Minibinder edits against a bacterial DUF3253 domain-containing protein

Target, the DUF3253 domain-containing protein: MTVAARETALALLASRSPDATVCPSEVARAIAPKEAWRDAMPLVHAAIDGLVEEGQVRLSWKGRPLAVRDGPYRIGRATPPS

Starting minibinder: QSELFLILKKHLEKEEKLSAKGIFNAMEKAVEEQAQKEVKERGGKASKEEIEEIKNDIYSQLDFMWPEIEKLLKELKKAKGQ

Modelled complex:
Amino acid sequence: MTVAARETALALLASRSPDATVCPSEVARAIAPKEAWRDAMPLVHAAIDGLVEEGQVRLSWKGRPLAVRDGPYRIGRATPPS
Amino acid sequence: QSELFLILKKHLEKEEKLSAKGIFNAMEKAVEEQAQKEVKERGGKASKEEIEEIKNDIYSQLDFMWPEIEKLLKELKKAKGQ
Repeated sequence: MTVAARETALALLASRSPDATVCPSEVARAIAPKEAWRDAMPLVHAAIDGLVEEGQVRLSWKGRPLAVRDGPYRIGRATPPS
Repeated sequence: QSELFLILKKHLEKEEKLSAKGIFNAMEKAVEEQAQKEVKERGGKASKEEIEEIKNDIYSQLDFMWPEIEKLLKELKKAKGQ
């Protein structure tokens, strides 16, 4: 269900610098067949919404924090490095 | 209609069949075309990493407009007899 998407999102964030972000399409491309990755996008969004609710990730767009997911977004670590 | 949506529409219209592969191909072409335009607007030079970041932002934008894209796909499939 959403376990693969959650684990993949967290793994991608962990593999990058602490202030880097991940695009939700990168998550979908990693868990789904090459030509059908778009079909995974609703599942990815649901998984990311869960991570946001749990406080594990934070959403942004063009470097600005988002309070709600109502447009394009990037996924970041919940606590940016100081 | 945004310019990115029109670019994607153009590539979807050119696809012979709007299968998962056809839609994937059209999206890849549209993302590449929009990315090259953005590189040009930024002075015509971008590293491989910068281009990937641009493409990932384009994928996020396409994802946000996906309800309109689904409507377009329905219309195009009907017009193509699919």

All structures and outcomes here were computed, and none rests on a binding measurement.

The first variant changed glutamine 61 to glutamate and phenylalanine 64 to tryptophan, both in the binder's third helix. The pair pushed predicted binding upward from the starting design. Glu61 kept glutamine's contact with target Trp61 and also reached target Pro72. Trp64 lay against the same target loop as phenylalanine had, Asp70, Gly71 and Pro72, where a broader ring may cover more surface. Binder Met27 also gained contact with target Arg38. Neither edit could be credited alone, and both were carried forward in this design, now the reference.

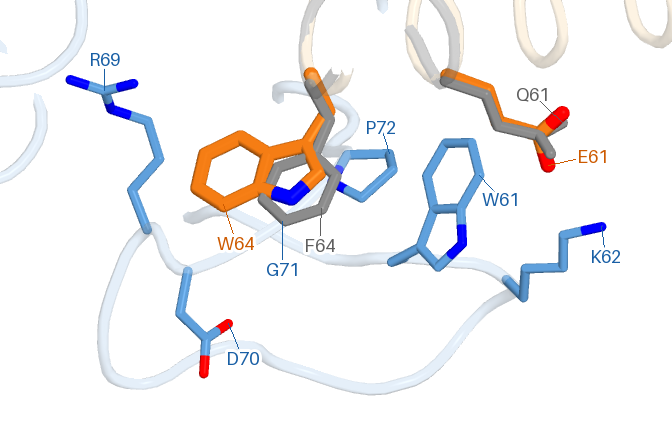
Glutamine 61 to glutamate and phenylalanine 64 to tryptophan by target Trp61 and Asp70 to Pro72, with old side chains gray, new ones orange and target residues blue. Dashes in these pictures mark polar contacts in a single prediction; the discussion ignores those that don't recur across predictions.

Asparagine 56 to lysine was combined with glutamate 61 to aspartate in the third helix. The complex was predicted to be much weaker than the reference, and the binder could not be placed reliably. Asn56 had rested on target Cys23 and Glu26. Lysine may have been repelled by nearby target arginines, or aspartate may have been too short to reach target Trp61 and Pro72.

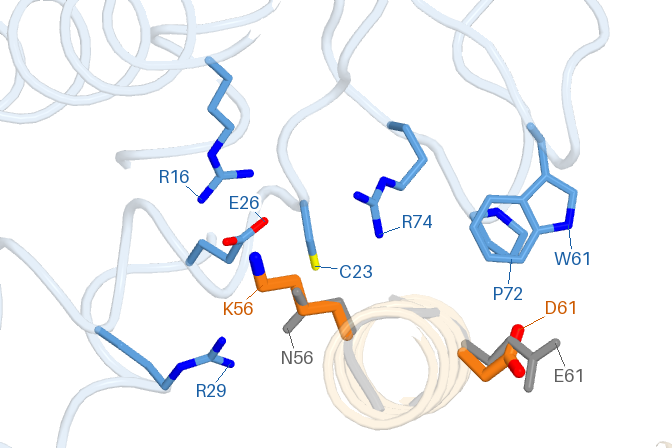
Asparagine 56 to lysine and glutamate 61 to aspartate, overlaid on the earlier pose near target Cys23, Glu26, Trp61 and Pro72.

With aspartate 57 to phenylalanine and aspartate 63 to asparagine, also in the third helix, the reference was expected to remain by far the better binder. No dependable arrangement emerged. Asp57 had formed a salt bridge with Arg74 on a target strand and touched target Trp61. Asp63 had bridged to target Arg38, lain against Met41 and hydrogen bonded to His45. Removing both negative charges plausibly cost both ion pairs.

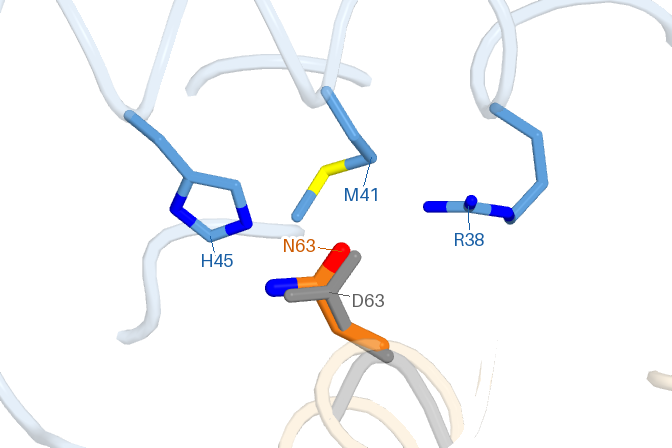
Aspartate 63 to asparagine, overlaid on the earlier pose beside target Arg38, Met41 and His45.

Methionine 27 to tryptophan, in the second helix, together with aspartate 63 to glutamine drove predicted binding downward. Trp27 touched target Trp37 and Arg38, as methionine had. Gln63 kept only target Met41, losing the salt bridge and hydrogen bond, and binder Trp66 lost contact with target Arg38. The contacts pointed toward position 63, although the edits were not separated.

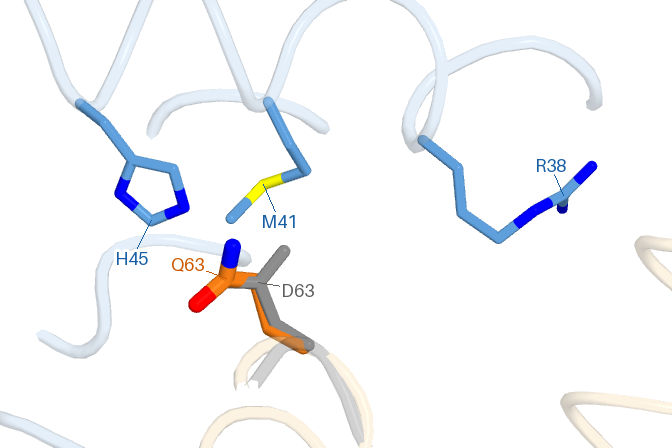
Aspartate 63 to glutamine beside target Arg38, Met41 and His45.

A variant with serine 60 to glycine and glutamate 61 to aspartate bound far less tightly than the reference in the prediction. Its position on the target was uncertain. Ser60, in the third helix, had touched target Trp61 and hydrogen bonded to the backbone of target Tyr73. Glycine offers no side chain there and tends to loosen helices, but Asp61 had now appeared in two poor variants and may have contributed.

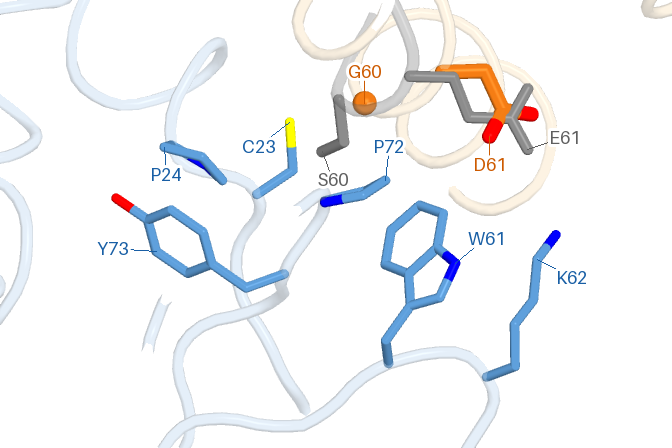
Serine 60 to glycine and glutamate 61 to aspartate near target Trp61, Pro72 and Tyr73.

Phenylalanine 24 to lysine plus aspartate 63 to glutamate left the reference well ahead in predicted binding. The calculation settled on no convincing complex. Phe24, in the second helix, had covered target Lys34, Glu35 and Trp37, and lysine replaced that ring with a flexible, charged chain. Glu63 preserved the charge, but its extra length may have spoiled the fit between target Arg38 and His45.

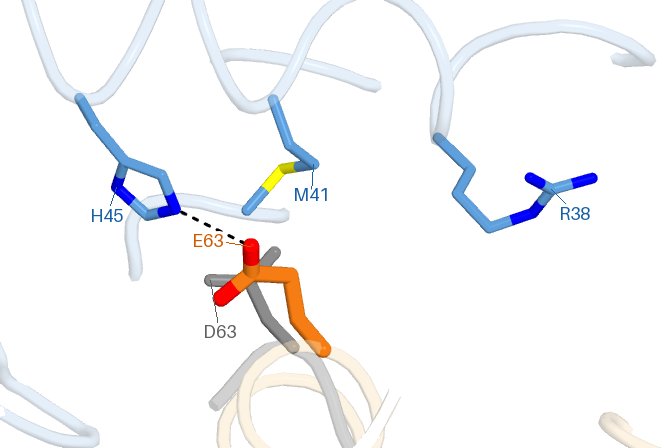
Aspartate 63 to glutamate beside target Arg38, Met41 and His45.

Aspartate 57 to valine, on its own, sent predicted binding sharply downward. No reliable binding mode remained. Valine cannot form the salt bridge with target Arg74, and its branching close to the backbone suits helices poorly. This single edit showed that position 57 was sensitive in its own right.

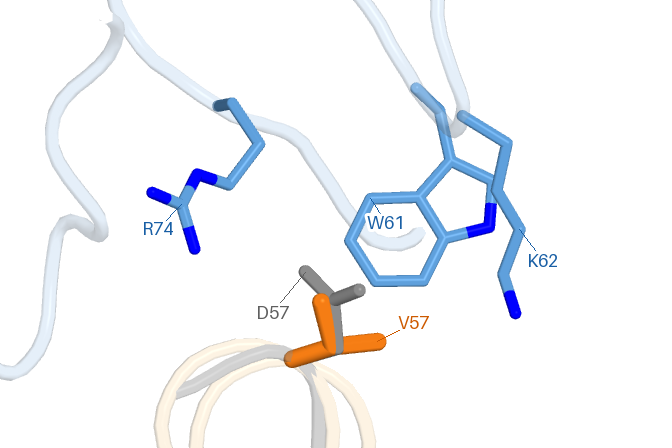
Aspartate 57 to valine, overlaid on the earlier pose near target Trp61, Lys62 and Arg74.

The complex carrying phenylalanine 24 to glutamate and tryptophan 64 to serine was modelled as weaker than the reference. Glu24 traded the ring's broad contact for a hydrogen bond to target Trp37. Ser64 still touched target Gly71 and Pro72 but no longer Asp70, and binder Ser60 lost its bond to the target backbone. The new hydrogen bond apparently did not repay the loss of two aromatic surfaces.

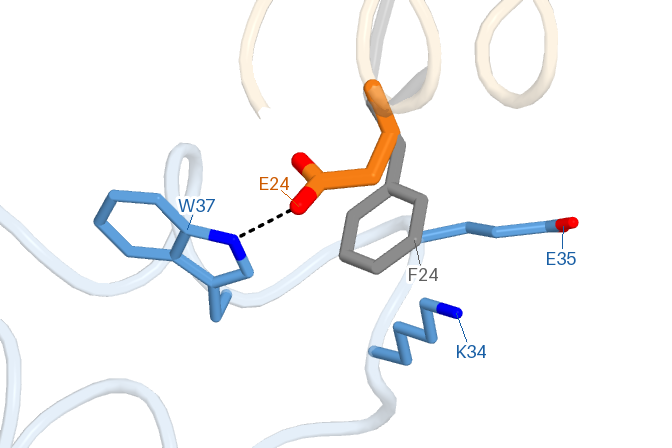
Phenylalanine 24 to glutamate beside target Lys34, Glu35 and Trp37.

Against glutamate 61 to arginine alone, the reference was expected to stay the better binder. Arg61 kept contact with target Trp61 but lost target Pro72. It also put a positive charge near target Lys62, which may have added repulsion.

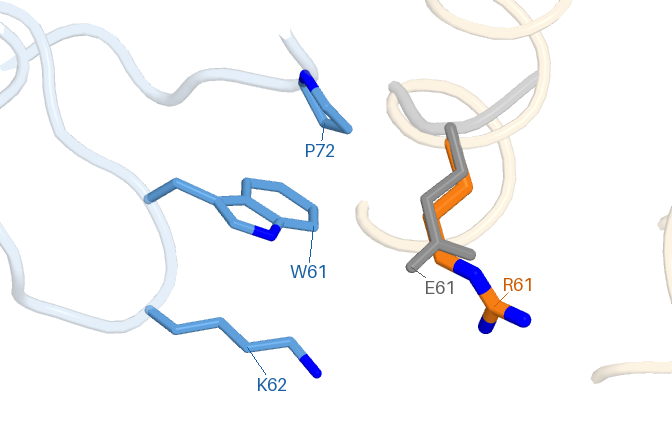
Glutamate 61 to arginine near target Trp61, Lys62 and Pro72.

Asparagine 56 to glutamate with aspartate 57 to alanine lowered predicted binding steeply. The binder found no well-defined seat. Alanine removed the group that had paired with target Arg74, while Glu56 brought a negative charge toward target Glu26. Moving the acid one position along the helix did not appear to replace Asp57.

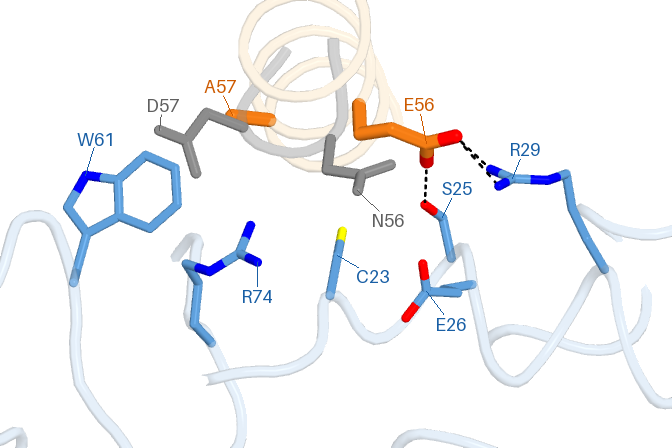
Asparagine 56 to glutamate and aspartate 57 to alanine near target Cys23, Glu26, Trp61 and Arg74.

With serine 60 to proline, the complex was predicted to bind more tightly than the reference. Proline gave up the hydrogen bond to target Tyr73 but nestled against target Cys23, Trp61 and Pro72. Binder Asn56 gained a backbone hydrogen bond to target Arg74, while binder Asp57 lost contact with target Trp61. Proline usually disrupts helices, yet here its compact ring seemed to fit a small nonpolar hollow, perhaps with some adjustment of the backbone. This variant became the reference.

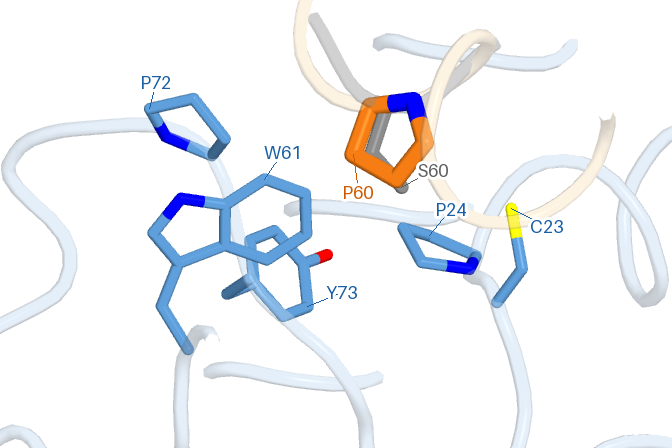
Serine 60 to proline among target Cys23, Trp61, Pro72 and Tyr73.

Phenylalanine 24 to serine and tryptophan 66 to leucine left the new reference far stronger in the prediction. Ser24 only grazed target Lys34 and Glu35 and missed Trp37. Leu66, in the third helix, still lay against target Arg38, but binder Met27 lost target Trp37 and binder Asp63 lost its salt bridge. Shrinking both aromatics seemed to loosen the hold on this whole target helix.

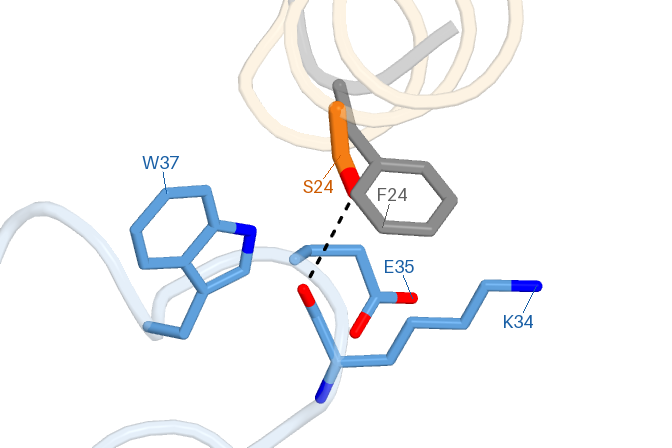
Phenylalanine 24 to serine beside target Lys34, Glu35 and Trp37.

Alanine 20 to arginine, in the second helix, along with proline 60 to leucine pushed computed binding far downward. The modelled placement was not trustworthy. Ala20 had only brushed target Glu35, whereas Pro60 had sat among three target residues. Leucine may have been too large for that space, though an effect of arginine could not be excluded.

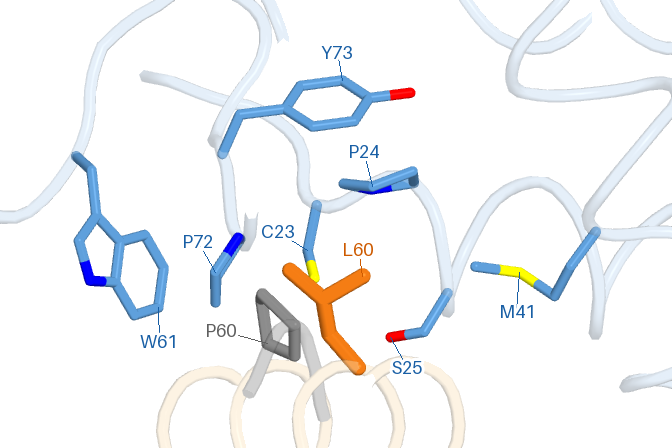
Proline 60 to leucine among target Cys23, Trp61, Pro72 and Tyr73.

The complex with phenylalanine 24 to serine and aspartate 63 to phenylalanine was expected to be much looser than the reference. It had no clear geometry. The edits removed the ring that had covered target Trp37 and put a bulky, uncharged group where aspartate had engaged target Arg38 and His45. Either could have accounted for the loss.

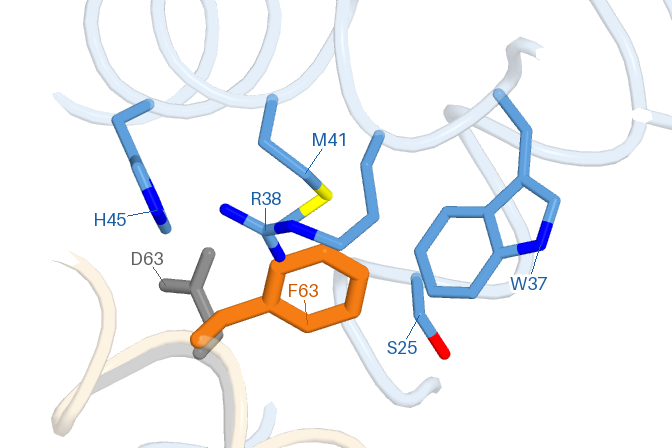
Aspartate 63 to phenylalanine, overlaid on the earlier pose near target Arg38, Met41 and His45.

When phenylalanine 24 to glutamate was paired with aspartate 57 to glutamate, the reference kept a wide lead in predicted binding. The binder's orientation was unresolved. Glu57 retained the charge needed for target Arg74, though with a longer reach. Because the ring at position 24 went too, the result did not show whether glutamate alone could serve at 57.

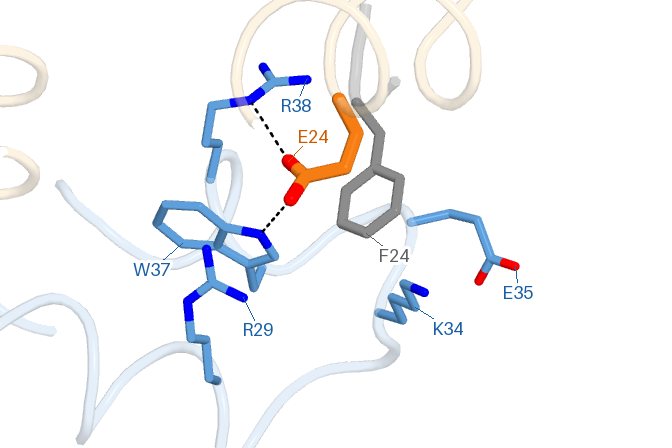
Phenylalanine 24 to glutamate near target Lys34, Glu35 and Trp37.

Aspartate 57 to leucine moved predicted binding downward. Leu57 leaned on target Arg74 in place of the salt bridge, so nonpolar contact appeared to be an incomplete substitute. The drop was smaller than with valine, possibly because leucine suits a helix better, but the reference had also gained Pro60 in between.

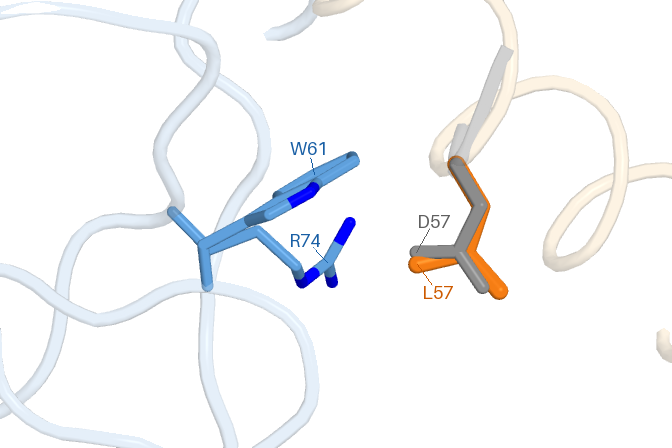
Aspartate 57 to leucine beside target Trp61 and Arg74.

Proline 60 to valine gave a complex computed to bind far less tightly than the reference. No credible placement was found. Valine is close to proline in size and also nonpolar, so the fit against target Cys23, Trp61 and Pro72 probably depended on shape or backbone geometry more than on greasiness.

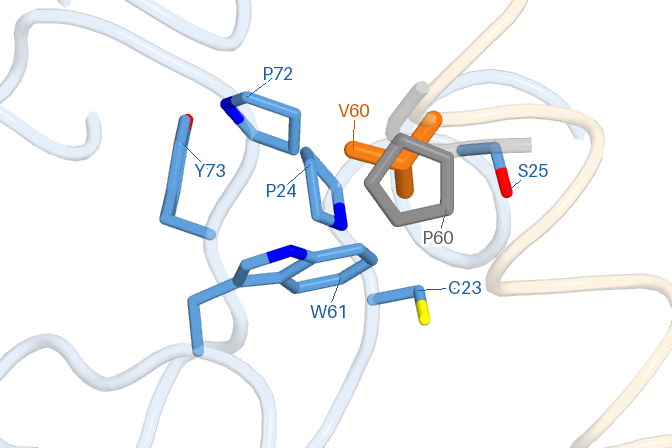
Proline 60 to valine among target Cys23, Trp61 and Pro72.

With methionine 27 to glutamate and asparagine 56 to methionine, the reference was outperformed by a wide margin in predicted binding. Glu27 kept contact with target Trp37 and turned methionine's simple contact with target Arg38 into a salt bridge. Met56 retained target Cys23 and Glu26 and the backbone hydrogen bond to Arg74. It lost a hydrogen bond that asparagine had made to target Arg29, but binder Tyr59 gained one, and binder Asp57 regained target Trp61. The new ion pair and a nonpolar chain beside the cysteine were both plausible contributors. Both edits were carried forward into the reference.

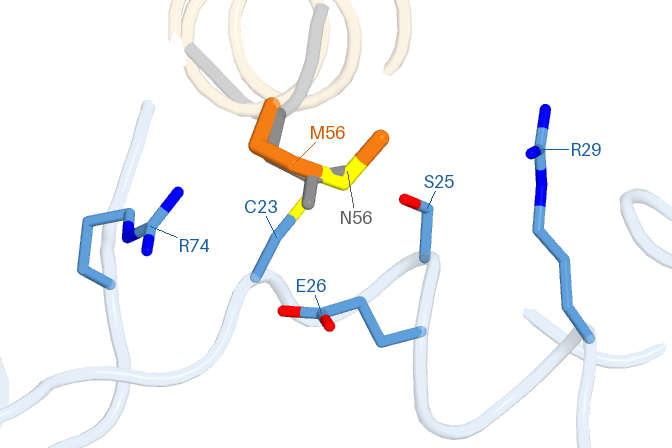
Asparagine 56 to methionine near target Cys23, Glu26, Arg29 and Arg74.

Glutamate 27 to isoleucine with tryptophan 66 to isoleucine pushed predicted binding strongly downward. The complex could not be modelled with confidence. Both original side chains had contacted target Arg38, one by charge and one with its ring. Methionine had been tolerated at 27, so lost charge was probably only part of the cause, with isoleucine's branching or the missing tryptophan adding to it.

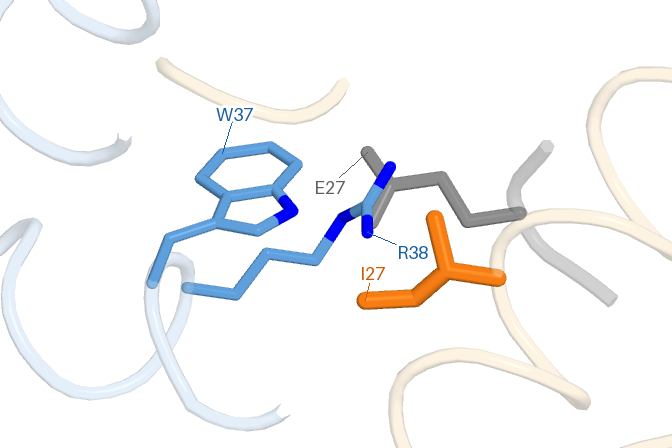
Glutamate 27 to isoleucine beside target Trp37 and Arg38.

The best design overall carried methionine 27 to glutamate, asparagine 56 to methionine, serine 60 to proline, glutamine 61 to glutamate and phenylalanine 64 to tryptophan. It was predicted to bind far better than the start, with a confidently modelled interface.

Final minibinder: QSELFLILKKHLEKEEKLSAKGIFNAEEKAVEEQAQKEVKERGGKASKEEIEEIKMDIYPELDWMWPEIEKLLKELKKAKGQ

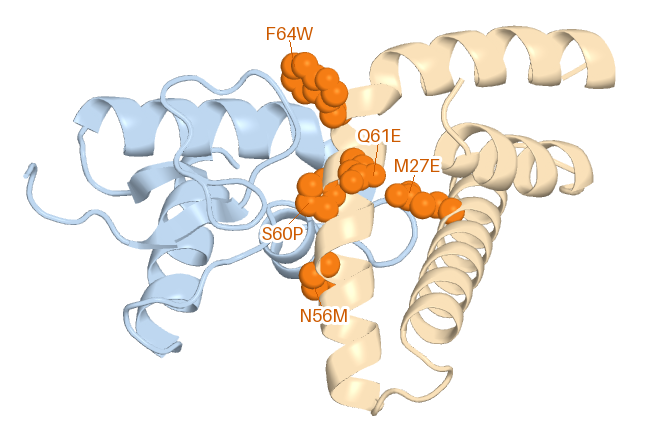
The whole final complex, with the target pale blue, the binder pale orange and side chains that differ from the start as orange spheres.

The predictions favored a binder that met the target's arginines with acids. Binder Asp57 paired with target Arg74, and Glu27 and Asp63 with target Arg38, with Asp63 also bonding to target His45. Target Arg29 took a salt bridge from binder Glu28 and a hydrogen bond from Tyr59, though neither position was edited.

They also favored aromatic cover, with binder Phe24 on target Lys34, Glu35 and Trp37, Trp64 on the target loop from Asp70 to Pro72, and Trp66 on target Arg38. Between these, the preferred binder residues were methionine at 56 beside target Cys23, proline at 60, and glutamate at 61 against target Trp61 and Pro72.

Single edits argued against valine or leucine at binder position 57, valine at 60 and arginine at 61. Paired edits, a less certain guide, argued against replacing Phe24 or Asp63, shrinking Trp64 or Trp66, and placing a charge at 56, glycine or leucine at 60, or aspartate at 61.